Reading substitutions in a nanobody against a tail assembly chaperone

The nanobody covered a largely helical surface of a tail assembly chaperone from Microbacteriaceae. Its CDR2 loop lay over a mix of hydrophobic and polar side chains, while CDR1 and CDR3 faced glutamates. All structures and binding effects described here were predicted from computer-generated interfaces, and none was measured.

Target sequence: MSETPTAVQALQIKAKSRPALVVEYDGTEYTLPGRVPPEIMTIQAQNKKPKNPAKDVQEQWQRDLGVATMDKFLELVVPEDLRAAVDLEDLETVFEHWAEHVGLGESKDSKN

Starting nanobody: QVQLQESGGGLVQPGGSLRLSCAASGTVSLSRTVGWYRQAPGKERELVASIIVGIYIFYAESVEGRFTISRDNVKNTLYLQMNSLKPEDTAMYYCRDLRTDSWGQGTQVTVSS

Structure prediction before any mutation:
């Protein structure tokens, strides 16, 4: 049985989003959404840094983090026609600009 | 073929600062997954700082708070700003493109009074 709320007013939350990002790749314009899918926001939590890792474990963890991030970016953010056209090196460039545009990777706690 | 070139090393007193640079030559630029490594005499090469897919930044505990890794996307150049240098920071410093597994030749940093 759910608890009955005691508050007299509803919490109002406005979703954060930015304008869509237009990317020109090889002469064609593509539009990327101005919001971060939840799956991308949780990747670091799902791929926690190993404690006191050996050198090869630390490097593999960093690679796994990068791969997981790019896989979700391709799946959830990149339009199908851009996905078909873009190579991996250029995809990382698109991701970096998109991430900056939507604020991904910035500290979001009380410090800023 | 990708060739990486470091610069900015030198001799500096404890407490001093240096800024290392790394650029790729040829027709291919540095990827967005890059790092700085160092090797002191008689020791294994160790990771100092890295950027993963352009947004995740990591530091070795020994340099955190003193060193800052960054990338200039226009110049396609990787930097390592090293402040509050200590004698134990003395090493050959290498840049690495982790996507292509390419290394530079190294630049020597010597911290000595």
């Amino acid at each position: 049985m759910s608890e009955t709320p005691t508050a007299v007013q509803a919490l109002q939350i406005k979703a954060k989003s930015r304008p869509a990002l237009v990317v020109e790749y090889d002469g064609t314009e593509y539009t990327l959404p101005g919001r971060v899918p939840p799956e991308i926001m949780t990747i670091q939590a799902q791929n926690k840094k190993p404690k006191n890792p050996a050198k090869d474990v630390q490097e593999q963890w960093q690679r796994d983090l990068g791969v997981a991030t790019m896989d979700k970016f391709l799946e959830l953010v990149v339009p199908e026609d851009l996905r078909a056209a873009v190579d991996l090196e250029d995809l990382e460039t698109v991701f970096e600009h998109w991430a900056e545009h939507v604020g991904l990777g910035e500290s979001k706690d009380s410090k800023n | 073929q990708v060739q990486l070139q470091e610069s900015g090393g030198g001799l500096v007193q404890p407490g001093g600062s240096l800024r290392l640079s790394c650029a790729a030559s040829g027709t291919v630029s540095l990827s967005r997954t890059v790092g700085w490594y160092r090797q002191a005499p008689g020791k294994e090469r160790e990771l100092v700082a890295s950027i993963i897919v352009g947004i995740y930044i990591f530091y070795a505990e020994s340099v955190e708070g003193r060193f800052t890794i960054s990338r200039d996307n226009v110049k396609n150049t990787l930097y390592l700003q090293m402040n509050s240098l200590k004698p134990e920071d003395t090493a050959m410093y290498y840049c690495r493109d982790l996507r292509t597994d390419s290394w530079g030749q190294g630049t020597q940093v010597t911290v000595s009074s």

Positions are numbered sequentially along each chain, without an antibody numbering scheme. Each candidate was made from the baseline, the best design up to that point, and compared with it.

The first candidate changed S to A at position 50, in CDR2, where the serine hydrogen-bonded to target Q62. Predicted affinity worsened sharply, and no reliable pose emerged. Alanine lacks the hydroxyl, so that small polar link was probably important.

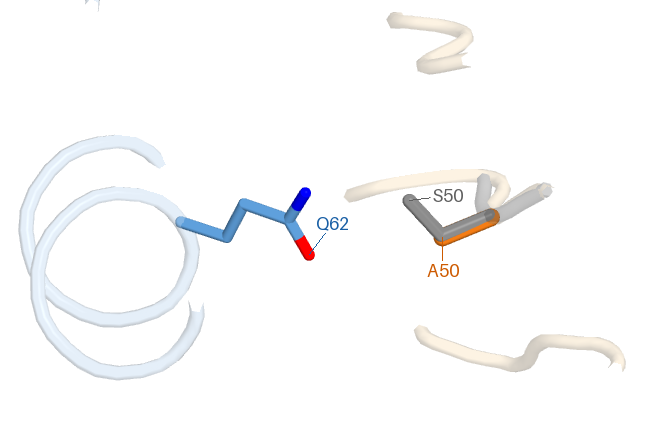
S to A at position 50 near target Q62, overlaid on the earlier pose, with the old side chain gray, the new one orange and target residues blue. Here and below, any dashes link polar atoms that lie close in one sampled model; the text counts only contacts that most of the models share.

The next candidate changed F to N at position 58, a CDR2 residue lying against target W61, Q62 and L65. The model indicated improved binding, and this became the baseline. The asparagine kept contact with W61 and hydrogen-bonded to target K49. Elsewhere, binder L47 and I52 gained contact with target Q58 and W61, respectively, and the backbone of binder R45 bonded to target K55. A smaller, polar residue may have let the surfaces settle closer.

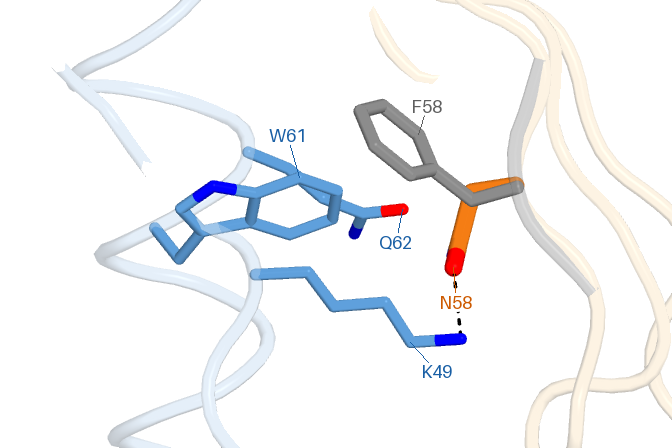
F to N at position 58 with target K49, W61 and Q62, the old binder overlaid on the new pose.

That asparagine, touching target K49 and W61, was then replaced by changing N to Y at position 58. The substitution was predicted to hinder binding greatly. Tyrosine reached target Q44, W61 and L65, but the pose shifted, the K49 bond disappeared, and binder Y37 lost its hydrogen bond to target E59. The ring's new contacts apparently did not repay the disruption.

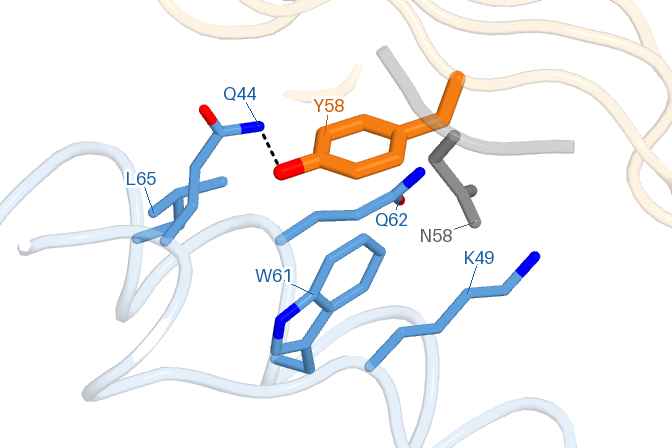
N to Y at position 58 with target Q44, K49, W61, Q62 and L65.

Also in CDR2, I to L at position 52 altered a residue resting on target W61, Q62 and L65. Computed affinity fell steeply, and the binder could not be placed with confidence. These side chains are isomers that branch at different carbons, which suggests that shape mattered beyond hydrophobicity.

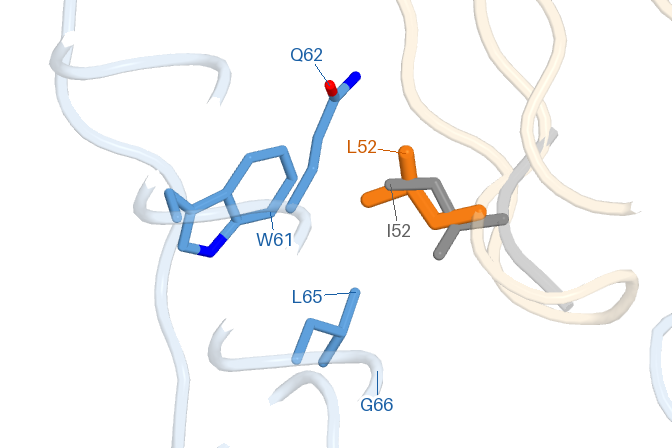
I to L at position 52 with target W61, Q62, L65 and G66.

One candidate combined Y to P at position 56, Y to S at position 59 and R to H at position 96. In CDR2, Y56 had lain against target Q44, L65 and T69, hydrogen-bonding to the last, and Y59 had bonded through its backbone to target K49. In CDR3, R96 had formed a salt bridge with target E59. Modelled binding was severely impaired, with no dependable pose. Losing the ring at 56, constraining the loop with proline or weakening the salt bridge could each have contributed.

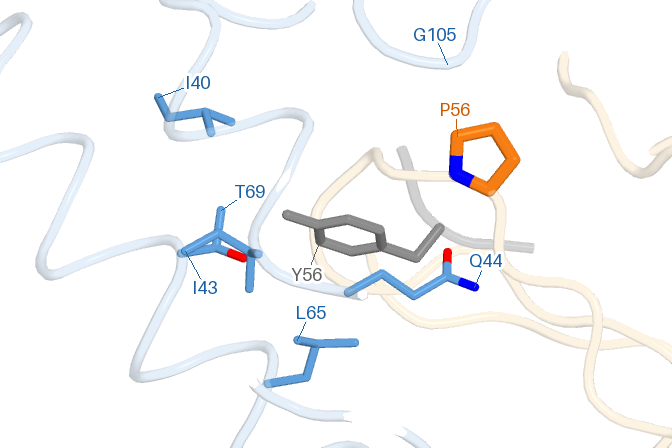
Y to P at position 56 with target I40, I43, Q44, L65, T69 and G105.

Another combined R to I at position 32, I to T at position 52 and Y to F at position 59. R32, in CDR1, had touched target E96, I52 the patch around target W61, and the Y59 backbone target K49. The set was expected to hinder binding badly, and its placement was uncertain. Threonine offers less hydrophobic surface than isoleucine, a plausible cost, but no substitution was isolated.

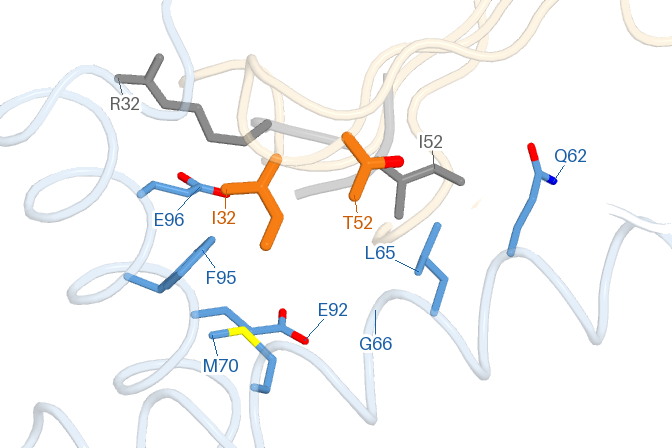
R to I at position 32 and I to T at position 52, overlaid on the earlier pose, with target Q62, L65, G66, M70, E92, F95 and E96.

Next came V to Y at position 53, G to L at position 54 and Y to E at position 56, all in CDR2. V53 had sat against target G66, T69 and F95, G54 had no consistent partner, and Y56 had covered target Q44, L65 and T69. Predicted affinity was much worse, and no convincing complex formed. Added bulk in the loop and a charge beside target L65 were both possible causes.

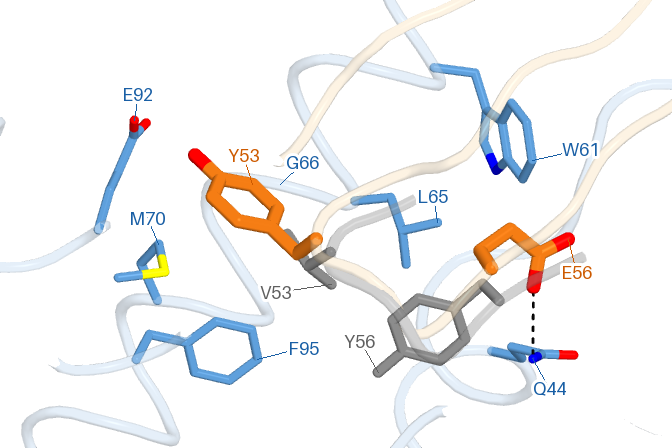
V to Y at position 53 and Y to E at position 56 with target Q44, W61, L65, G66, M70, E92 and F95.

A single substitution, Y to Q at position 56, again replaced the ring lying on target Q44, L65 and T69. The model returned greatly impaired binding and no trustworthy pose. Glutamine can still hydrogen-bond, so the broad aromatic face, or the placement of its hydroxyl, was probably what it could not supply.

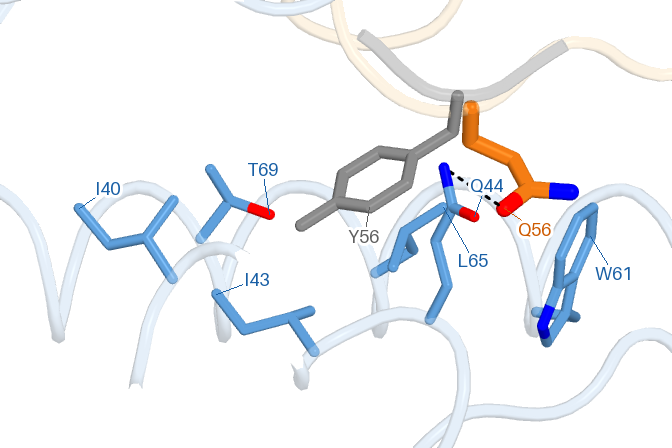
Y to Q at position 56 with target I40, I43, Q44, W61, L65 and T69.

The following candidate carried S to K at position 31, R to K at position 32 and V to S at position 53. S31, in CDR1, had no regular contact, R32 had touched target E96, and V53 target G66, T69 and F95. Together they were predicted to hinder binding heavily. K31 met target E96 and K32 met target E92, but S53 only grazed the valine's former partners. Binder Y37 and R45 also lost their hydrogen bonds to the target. Underfilling the site at 53 may have contributed, though the effects could not be separated.

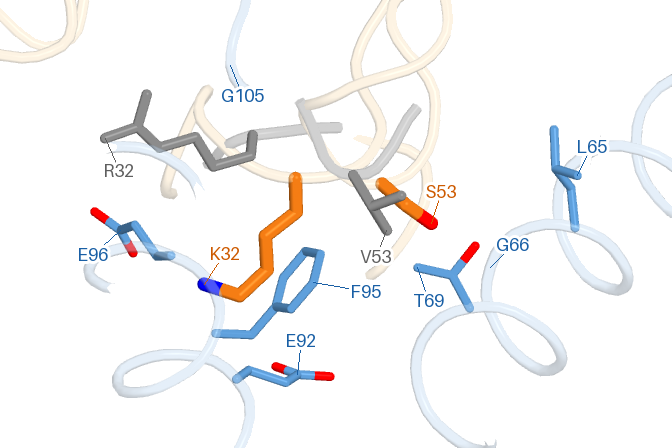
R to K at position 32 and V to S at position 53 with target L65, G66, T69, E92, F95, E96 and G105.

G to D at position 54 changed a CDR2 residue with no lasting target contact. Computed affinity dropped markedly, and the pose was unreliable. Contacts did not explain this. The loop may need glycine's backbone freedom, or aspartate may have been repelled by nearby target E96.

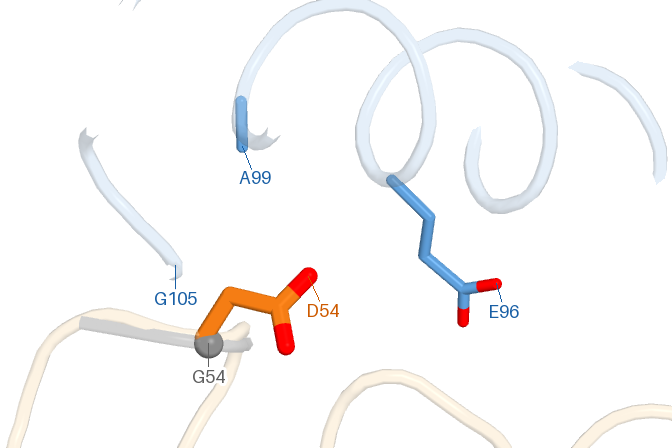
G to D at position 54, overlaid on the earlier pose, with target E96, A99 and G105.

V to I at position 53 added a carbon to the side chain facing target G66, T69 and F95. Modelled binding improved, and the candidate became the baseline. Isoleucine kept those partners and reached target M70, although binder I52 lost touch with target L65. It probably filled the site more completely while keeping valine's branching near the backbone.

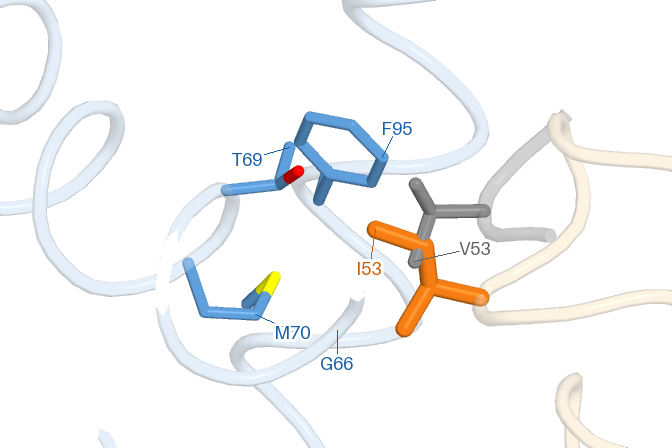
V to I at position 53 with target G66, T69, M70 and F95.

The same exchange in CDR1, V to I at position 28, involved a residue with no persistent target partner. It was predicted to be roughly binding-neutral and was not kept. Isoleucine found no partner either, which likely left the extra carbon little to add. Binder I53 lost its contact with target M70 without evident cost.

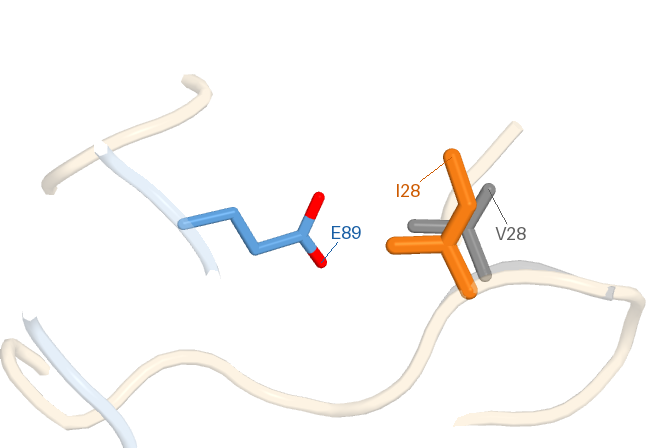
V to I at position 28 with target E89.

The next candidate joined I to V at position 53 with R to Y at position 96 and R to L at position 99. I53 had touched target G66, T69, M70 and F95, while the CDR3 arginines had formed salt bridges, R96 with target E59 and R99 with target E89 and E92. Predicted affinity worsened greatly. V53 kept the same partners, Y96 had none consistently, and L99 lay on target L88 and E89. Binder R32 and T33 gained contacts around target E92. The lost salt bridges were a likely cost, but the return to valine could also have mattered.

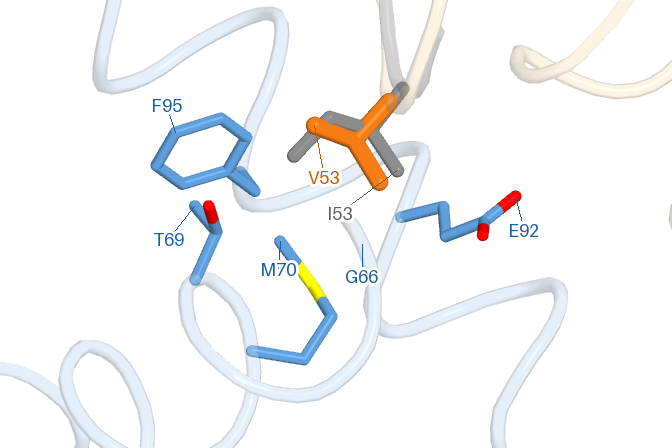
I to V at position 53 with target G66, T69, M70, E92 and F95.

N to Q at position 58 lengthened the amide that bonded to target K49 and touched W61. The model showed strongly impaired binding. Glutamine retained only W61, and binder Y37 lost its bond to target E59. Given the phenylalanine and tyrosine results, this position seemed to need both a polar group and a short reach.

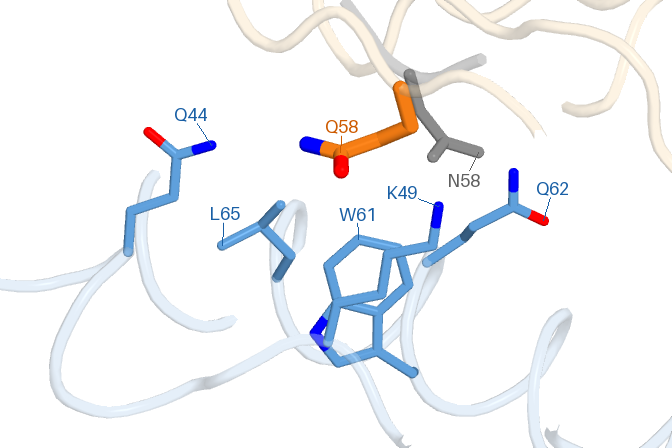
N to Q at position 58 with target Q44, K49, W61, Q62 and L65.

R to L at position 32 removed the CDR1 charge that formed a salt bridge with target E96. Binding was expected to stay about the same, so the baseline stood. Leucine lay against target E92 and E96, while binder I52 and I55 gained contact with target L65 and G105, respectively. Either the salt bridge contributed little or the new packing offset its loss.

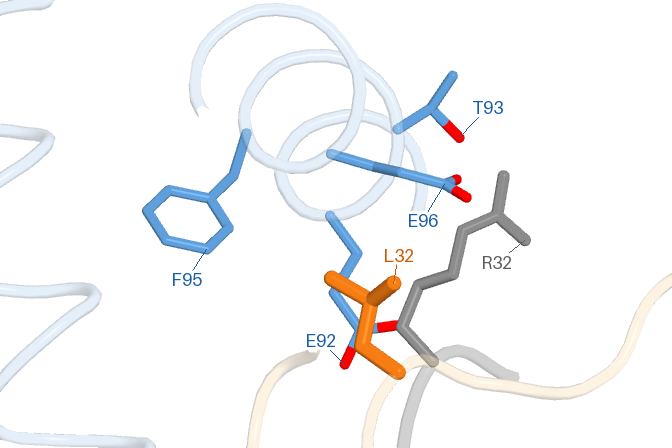
R to L at position 32 with target E92, T93, F95 and E96.

I to M at position 52 replaced the residue then touching target W61 and Q62. Computed affinity was far lower, with no well-defined pose. As with leucine, hydrophobicity was not enough, suggesting that the site preferred isoleucine's compact, branched shape.

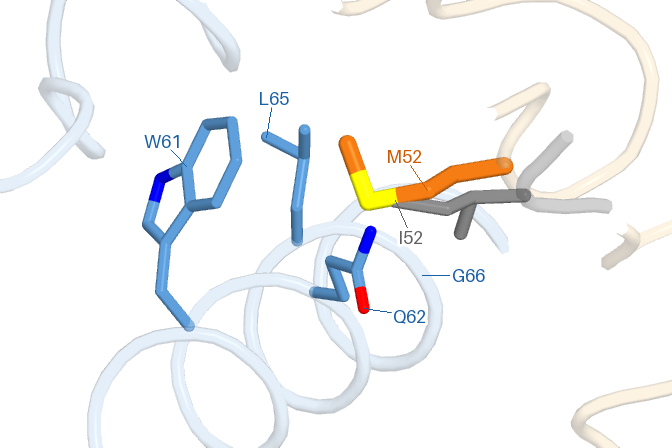
I to M at position 52 with target W61, Q62, L65 and G66.

A CDR1 candidate combined S to L at position 29, S to G at position 31 and R to K at position 32. Neither serine had a stable contact, and R32 had paired with target E96. The model pointed to improved binding, and all three entered the baseline. The pose shifted: K32 formed salt bridges with target E89 and E92, the G31 backbone bonded to target E96, and L29 merely brushed it. Binder T27 and L30 also engaged this acidic stretch and I52 regained target L65, while binder Y37, I53 and N73 lost contact with target E59, M70 and E96, respectively. The loop probably fitted the glutamates better, though no single substitution could be credited.

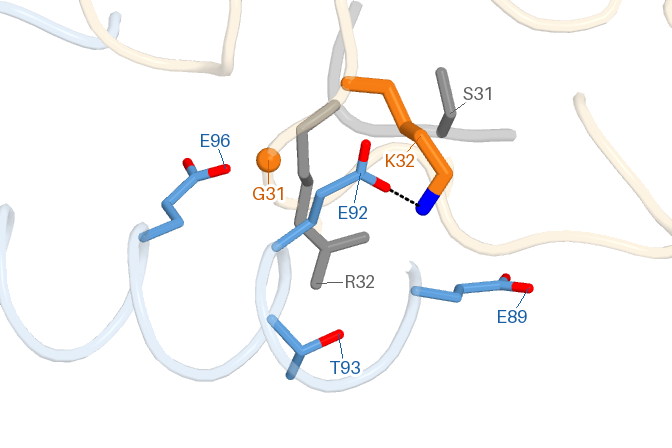
R to K at position 32 and S to G at position 31 with target E89, E92, T93 and E96.

R to S at position 99 shortened the CDR3 residue that formed a salt bridge with target E92. This was predicted to be about neutral for binding and was not carried forward. Serine scarcely reached E92, and binder T27 and K32 lost contacts with target E89. Meanwhile, binder T33 met target Q62, and binder Y37 touched target K55 and bonded to target E59 again, perhaps compensating.

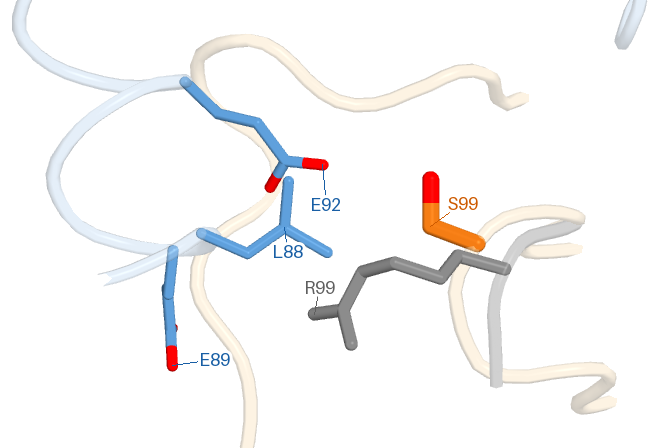
R to S at position 99 with target L88, E89 and E92.

The best design overall carried S to L at position 29, S to G at position 31, R to K at position 32, V to I at position 53 and F to N at position 58. Its interface was modelled with confidence, and its predicted binding was far better than that of the starting nanobody.

Final nanobody: QVQLQESGGGLVQPGGSLRLSCAASGTVLLGKTVGWYRQAPGKERELVASIIIGIYINYAESVEGRFTISRDNVKNTLYLQMNSLKPEDTAMYYCRDLRTDSWGQGTQVTVSS

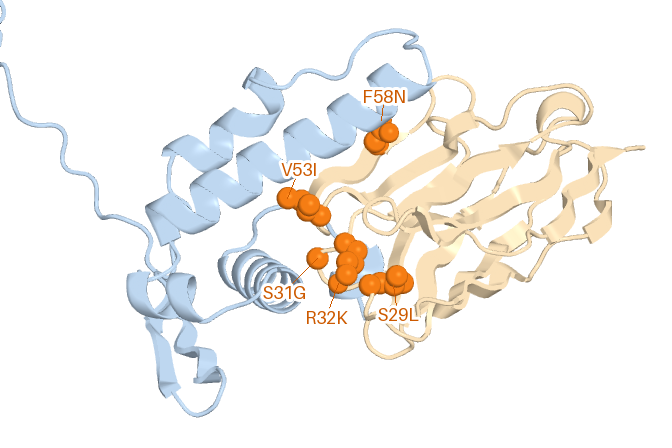
The whole final complex, with the target pale blue, the binder pale orange and side chains that differ from the start as orange spheres.

Against this target, the predictions favored a closely fitted CDR2. They preferred a hydroxyl at binder position 50 for target Q62, isoleucine at 52 against target W61, Q62 and L65, and isoleucine at 53 against target G66, T69 and F95. They also favored glycine at 54, tyrosine at 56 across target Q44, L65 and T69, and a short amide at 58 for target K49.

Around that core, they favored a CDR1 with L29, G31 and K32 together, facing target E89, E92 and E96. Binder R96 paired with target E59 and was only ever replaced within poorly performing combinations, so keeping it was the cautious reading. The arginines at 32 and 99 could each be replaced singly with little predicted change. The changes to avoid were larger side chains at 58, aspartate at 54, loss of the hydroxyl at 50 or the ring at 56, and even conservative hydrophobic swaps at 52.